Side-chain swaps in a minibinder against a Phytophthora START domain-containing protein

The target was a START domain-containing protein from Phytophthora: MGPSNDEDWPLPQLLAVGTLEGTLEDVMYGIHTPTAAHVMAKAIVSDDEVVDAQVLQELRGPTIAHPFRFLGLKWLVKSHPPAMGAVVLPRDIVYMEHVGIKSRPDGSKLGHFLIHSVSLSQYPELRRELGLVRARVSSCVLLQQRQGDPSQVDVFMTGRVAAQGRVLDSLALLSTANGLTYF

The starting design was a 63-residue minibinder: MTRIFTVERDGRPPPVFIFEDQDDAGKDEYLVVQEVYEDDNSFFVKEGGFASEDEAYDYAQSQ

A model of the two together, with the target as the first chain:
Amino acid sequence: MGPSNDEDWPLPQLLAVGTLEGTLEDVMYGIHTPTAAHVMAKAIVSDDEVVDAQVLQELRGPTIAHPFRFLGLKWLVKSHPPAMGAVVLPRDIVYMEHVGIKSRPDGSKLGHFLIHSVSLSQYPELRRELGLVRARVSSCVLLQQRQGDPSQVDVFMTGRVAAQGRVLDSLALLSTANGLTYF
Amino acid sequence: MTRIFTVERDGRPPPVFIFEDQDDAGKDEYLVVQEVYEDDNSFFVKEGGFASEDEAYDYAQSQ
Repeated sequence: MGPSNDEDWPLPQLLAVGTLEGTLEDVMYGIHTPTAAHVMAKAIVSDDEVVDAQVLQELRGPTIAHPFRFLGLKWLVKSHPPAMGAVVLPRDIVYMEHVGIKSRPDGSKLGHFLIHSVSLSQYPELRRELGLVRARVSSCVLLQQRQGDPSQVDVFMTGRVAAQGRVLDSLALLSTANGLTYF
Repeated sequence: MTRIFTVERDGRPPPVFIFEDQDDAGKDEYLVVQEVYEDDNSFFVKEGGFASEDEAYDYAQSQ
């Protein structure tokens, strides 16, 4: 257990546990989006509602030893279908992302996919200018090949999403997880 | 083990991140990622190669 974060507010937190079909590497390949083109291609094939994306800053990228590694700052815009007869404004997020596979001394591997929203003065909310509502997200996904089953990956996911003071429900986090299951 | 957490310092500007990662040899290393301001722009810098989470945390606290 690392140092406690004394900013741990009583916000609704989603927890999900499940499995995905495939190898850990298959799943991590689906998660890995080191460029805007990867993000947009993934959104098209997974029917994810991403309509725009940027890698604002790459701090660490993939290498031969770590082919699925990414650490960097990203921006995404997601559209939403109308709800209860009303137009729902698209949302954007500015966030730090950390993705990769950690190899443990016992030979096992642990996949991780972490995102956490940040506030940067040069990327303010542009609701009036562009009709974008700034959402905030903090999410941690851990993935591990099921012991004794090379066809299934165990998934543990926790996270929070908020937009305009609304906490978006598990559907936003499950939409991210569902994007991982497209073959 | 992979973790992300923030370090708040005296109510100052945005939190500092500590990430667990691995070098090319597979050795654990810890990275401190923090926002810096330069010439009216902000960007994140990465300070790395800490051998333990405690060393990374101590560095983050000193910034």

The site lay mainly on the target's strands, where L59, L71, L73 and M96 formed a hydrophobic surface with the loop residues V118 and L120. Around it stood H98, H116 and the basic R60, R69 and K102. The binder faced this site with its own strands. All structures and effects described here are computed predictions rather than measurements, and real binding may differ.

Round 1 tested Q22D/F44R. On binder strand 2, Q22 had touched the target's H66, R69, K102 and S103, while F44 on strand 4 lay against L59, L73, M96, V118 and L120. The variant underperformed the start by a wide margin in silico and was dropped. It could not be placed reliably on the target. Burying arginine among hydrophobic residues was a plausible cost, though aspartate may also have hurt.

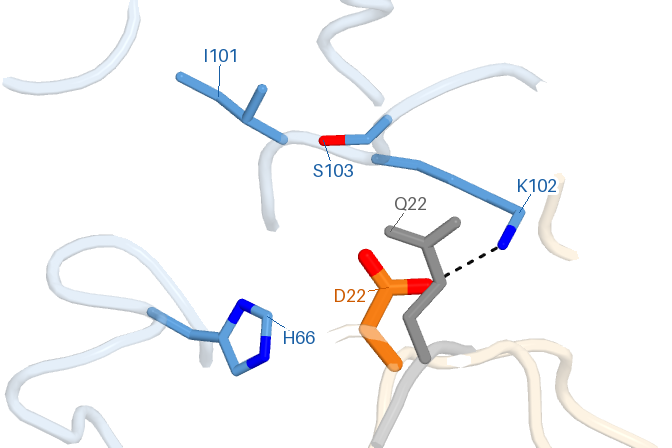
Q22D beside target H66, I101, K102 and S103, with the old side chain gray, the new one orange and target residues blue. Dashes in these pictures mark polar contacts in a single prediction; only those that persist from model to model count as bonds in the text.

Round 2 introduced T2A/A60V. T2 on strand 1 had rested against target H112, and A60 in the helix had no lasting contact. The modelled interaction got stronger, making this the running best. A2 only grazed target M1, G2 and L114, V60 stayed out of the interface, and binder V33 gained contact with target M96. These small changes did not clearly explain the gain.

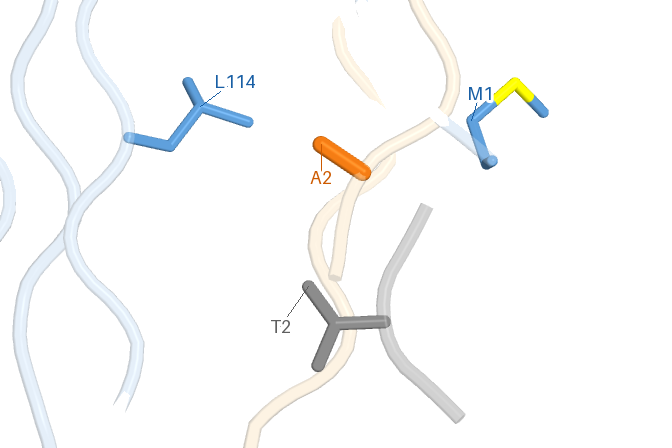
T2A near target M1 and L114, with the old binder laid onto the new pose.

Round 3 combined F19I/N41E/F44L. F19 on strand 2 had lain against target L71, M96 and H98, N41 on strand 4 had brushed S121 and Q122, and F44 had covered the hydrophobic patch. The modelled interaction became much weaker, and the swaps were discarded. I19 kept its partners and E41 remained marginal, but L44 lost target M96 and V118 while gaining L59. Smaller side chains probably covered this surface less fully than the rings.

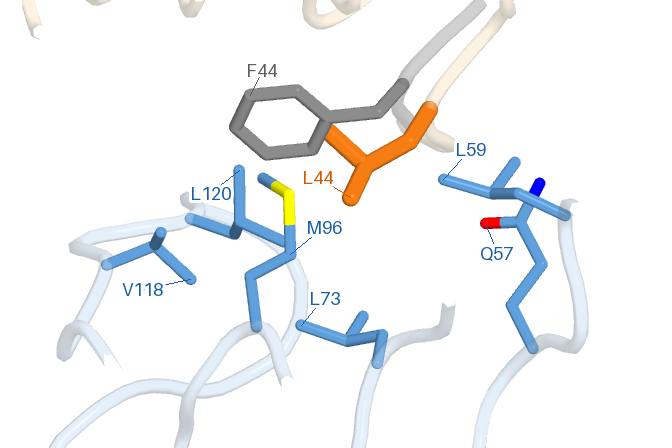
F44L among target Q57, L59, L73, M96, V118 and L120.

In round 4, P15L/N41K replaced a strand 2 proline with no stable contact and the asparagine near target Q122. This design outperformed the running best in silico and succeeded it. L15 reached target V118, K41 settled against Q122, and binder R12 and D21 gained hydrogen bonds to the target's S119 backbone and H98, respectively. Wider hydrophobic coverage may have helped, although neither swap was tested alone.

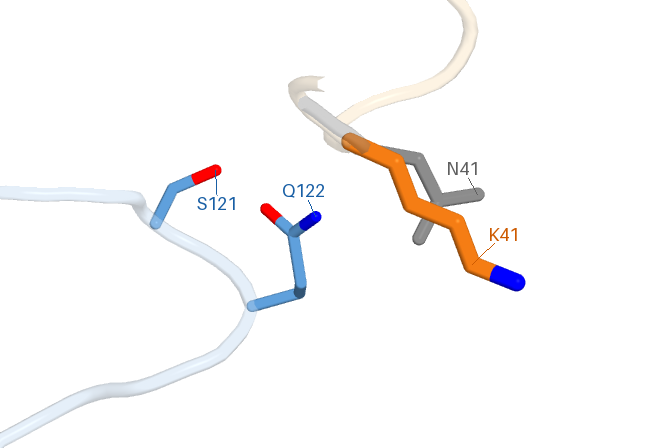
N41K beside target S121 and Q122.

Round 5 tried K41E/F43L on strand 4, where K41 had met target Q122 and F43 had skimmed Q57. The modelled interaction was essentially unchanged, so the running best stood. Both new residues kept those contacts, suggesting that charge at position 41 mattered little.

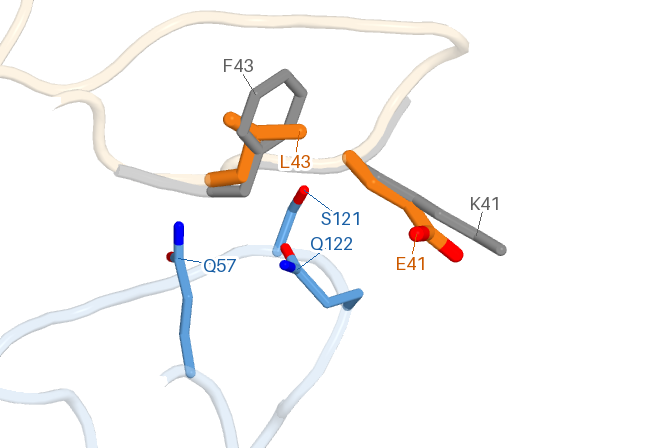
K41E/F43L near target Q57, S121 and Q122.

Round 6 examined F19I/F43L, changing the ring on target L71, M96 and H98 and the one near Q57. The variant underperformed in silico and was set aside. I19 lost target M96, as did binder V33, while L43 still skimmed Q57. Since F43L had appeared tolerable in round 5, the shorter reach of isoleucine was the likelier cause.

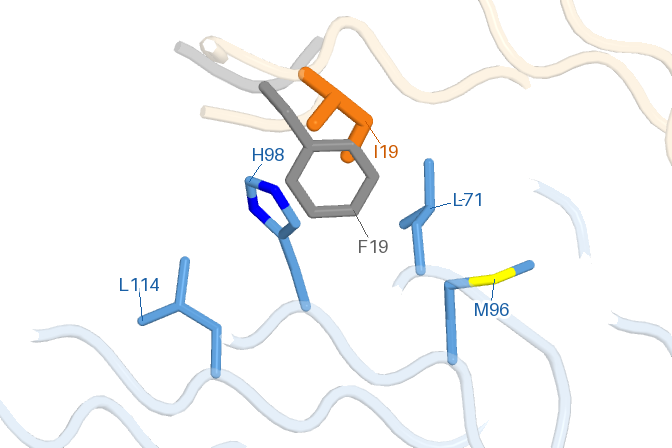
F19I with target L71, M96, H98 and L114.

Round 7 made F17R/D21E on strand 2. F17 had spanned target M96, H116 and V118, and D21 had formed a salt bridge with R60 and a hydrogen bond with H98. The modelled interaction weakened greatly, and neither swap was kept. In a shifted pose, E21 retained those bonds and added a salt bridge to target R69, but R17 only brushed H116. A charged side chain probably suited the ring's largely nonpolar surroundings poorly.

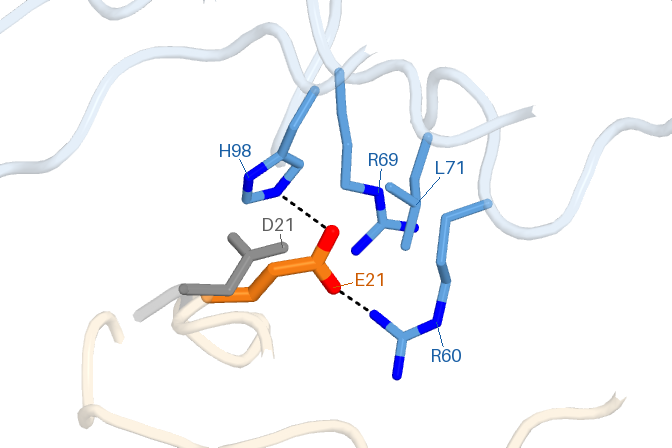
D21E among target R60, R69, L71 and H98.

Round 8 brought F17V/S42D, altering the same ring and a strand 4 serine that had touched target L120 and bonded through its backbone to Q122. It fell far below the running best in silico and was abandoned. The binder moved, and neither new residue held a contact. Valine may have been too short, and aspartate unfavorable beside the hydrophobic L120.

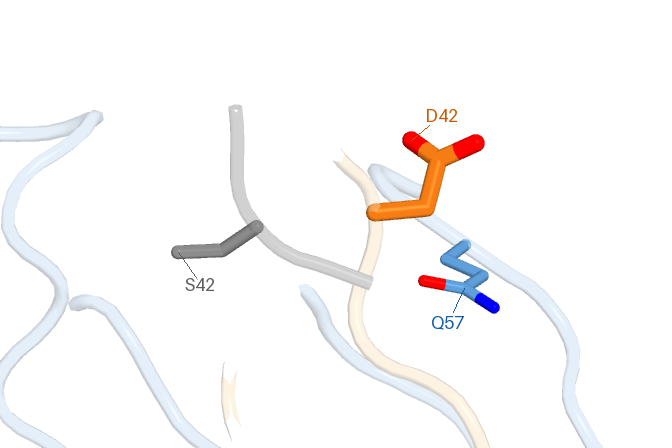
S42D with target Q57, the old binder laid onto the new pose.

Round 9 tested F19I/S42A, at residues that had contacted target L71, M96 and H98, and L120 and Q122, respectively. A weaker modelled interaction left the running best in place. A42 preserved the serine's contacts, whereas I19 again lost M96, pointing to the missing ring as the probable cost.

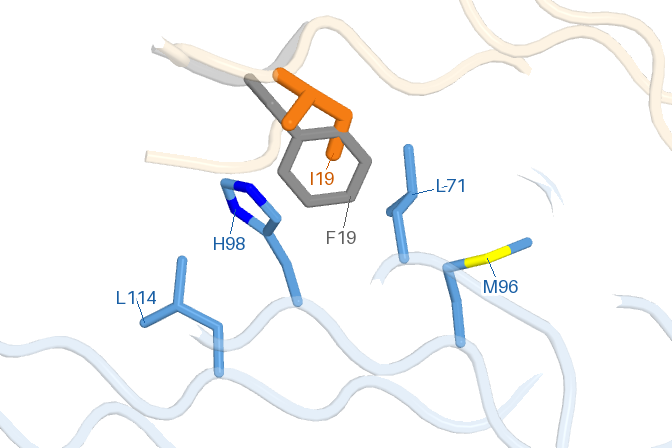
F19I facing target L71, M96, H98 and L114.

In round 10, F17W/E35L enlarged the ring on target M96, H116 and V118 and replaced a strand 3 glutamate that had grazed S119 and L120. The pair underperformed in silico and was not retained. L35 lay against L120, but W17 lost V118, and binder F19 lost M96. Tryptophan may have been too bulky to sit as phenylalanine had.

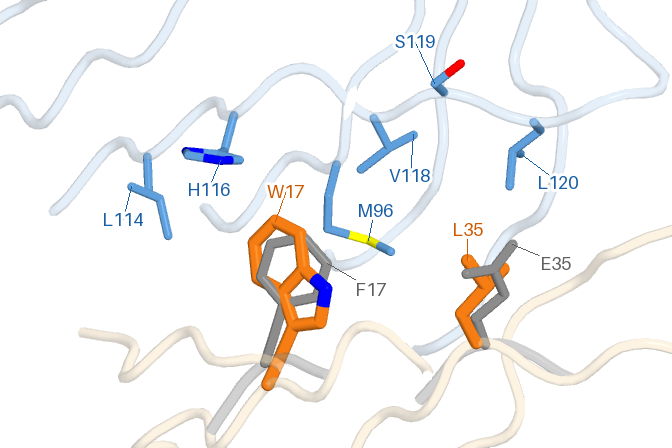
F17W/E35L with target M96, L114, H116, V118, S119 and L120.

Round 11 introduced F17R/E20P. Besides the ring over target M96, H116 and V118, this removed a strand 2 glutamate paired with K102. The modelled interaction got far weaker, and the variant was dropped. R17 kept only H116, and P20 grazed H98 with no salt bridge. Lost hydrophobic contact, lost charge pairing and proline's poor fit in strands could each have contributed.

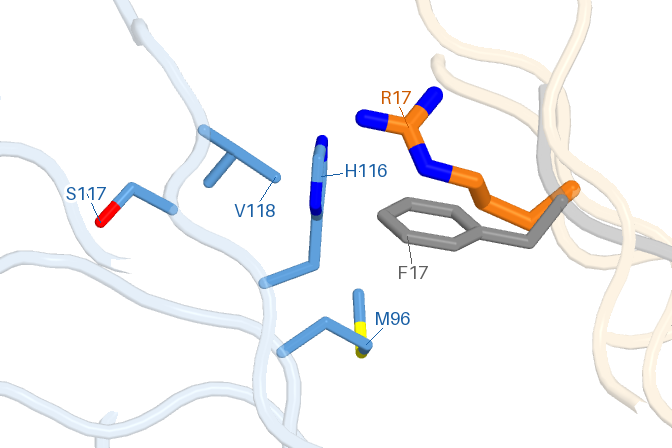
F17R near target M96, H116, S117 and V118.

Round 12 tried F19I/E35K, where F19 had covered target L71, M96 and H98 and E35 had lightly met S119 and L120. It underperformed the running best in silico and went no further. The pose shifted, with K35 bonding to the S119 backbone and touching L120, while I19 once more lacked M96. The lysine's new contacts apparently did not offset the losses.

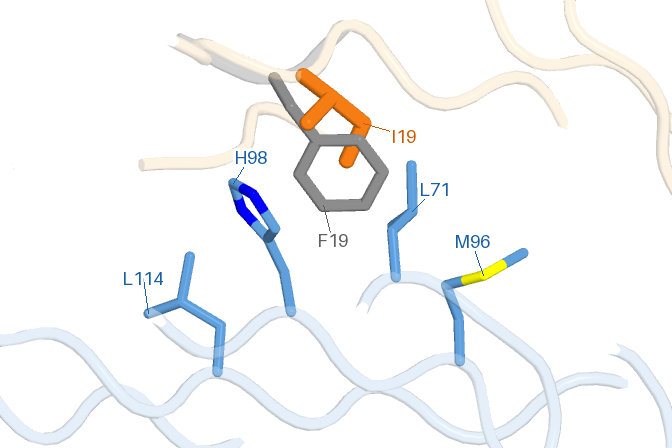
F19I alongside target L71, M96, H98 and L114.

Round 13 made D24Y/L31F. The loop residue D24 had formed a salt bridge with target R69, and L31 on strand 3 had leaned on R60. The design underperformed severely in silico and was discarded. No dependable pose emerged, so contacts could not explain the result, though lost charge pairing and added bulk were both possible causes.

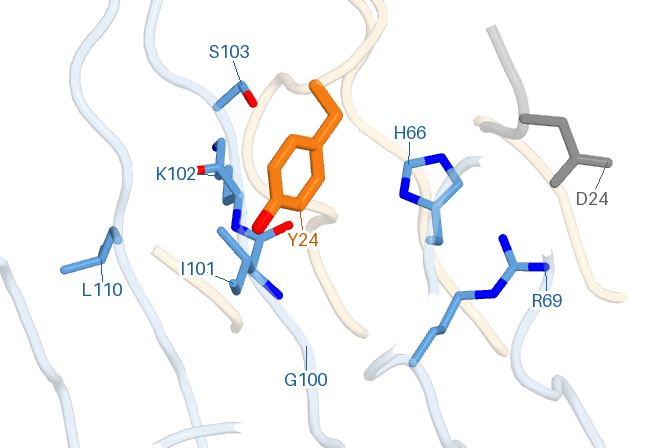
D24Y laid onto the earlier design's pose, near target H66, R69, K102 and S103.

Round 14 combined F17W/Q22L/K46G. F17 had covered target M96, H116 and V118, and Q22 had contacted R60, K102 and the S103 backbone. K46 on strand 4 had touched L59, close to the like charge of R60. The modelled interaction was much weaker, and the running best remained. W17 lost H116, L22 lay by H66 and R69, and G46 scarcely reached L59. Leucine cannot make glutamine's side-chain hydrogen bonds and glycine offers little packing, so several losses probably added up.

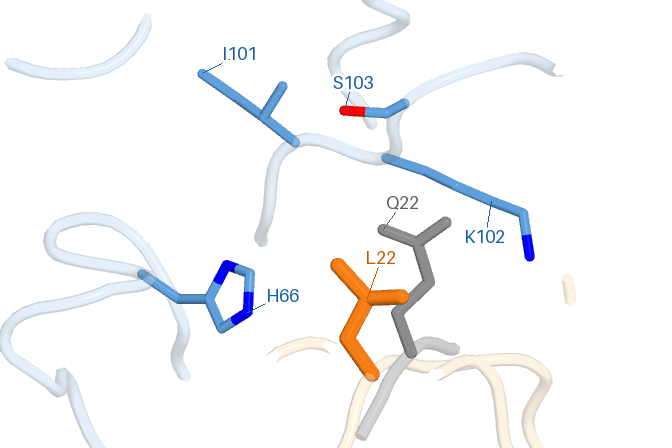
Q22L beside target H66, I101, K102 and S103.

Round 15 placed K41A/V45T/K46L on strand 4. K41 had touched target Q122, V45 had no regular partner, and K46 had lain on L59 near R60. The modelled interaction grew stronger, and the variant became the running best. A41 still met Q122, T45 remained unengaged, and L46 fitted against both L59 and R60. Leucine plausibly relieved charge repulsion while supplying packing that glycine could not, although its effect was not isolated.

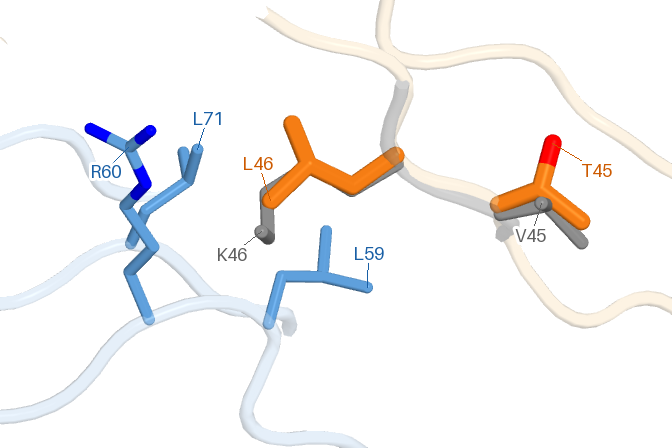
V45T/K46L with target L59, R60 and L71.

Round 16 tested F19V/E29I. F19 had rested on target L71 and H98, and E29 on strand 3 had formed a salt bridge with R60. The variant greatly underperformed in silico and was rejected. V19 kept both neighbors, but I29 only grazed R60, and binder D24 lost its bonds to target H66 and R69. Poorer charge pairing and a smaller side chain at position 19 probably shared the cost.

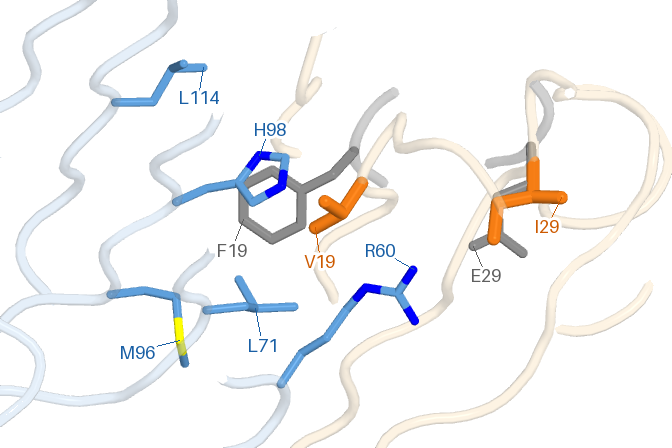
F19V/E29I among target R60, L71, M96, H98 and L114.

The best design overall came from round 15, carried T2A/P15L/K41A/V45T/K46L/A60V, and far outperformed the start in silico, with a confidently predicted interface: MARIFTVERDGRPPLVFIFEDQDDAGKDEYLVVQEVYEDDASFFTLEGGFASEDEAYDYVQSQ

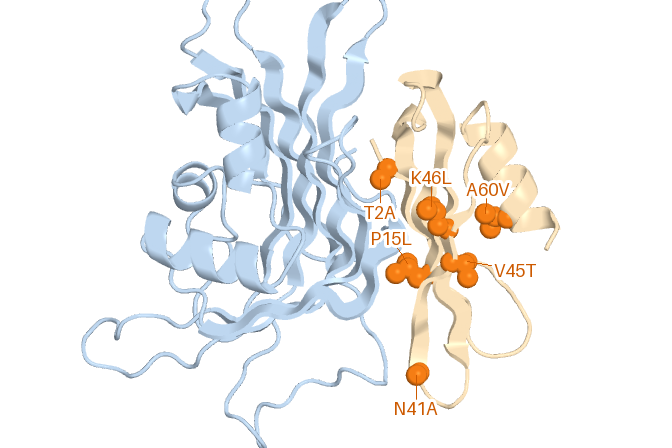
The whole final complex, with the target pale blue, the binder pale orange and side chains that differ from the start as orange spheres.

Against this target, the predictions favored phenylalanine at binder positions 17, 19 and 44, covering the surface around target L71, L73, M96 and V118. Every variant that replaced one of these rings fared worse, although each also carried other swaps. Leucines at binder positions 15 and 46 extended that coverage to target V118 and L59. Toward the target's basic R60, R69 and K102, the favored designs kept the acidic E20, D21, D24 and E29, along with Q22 for hydrogen bonding, whereas position 41 accepted varied side chains. The predictions argued against charge or altered size at the central rings, proline in strand 2, and added bulk or lost acidic partners beside the target's arginines.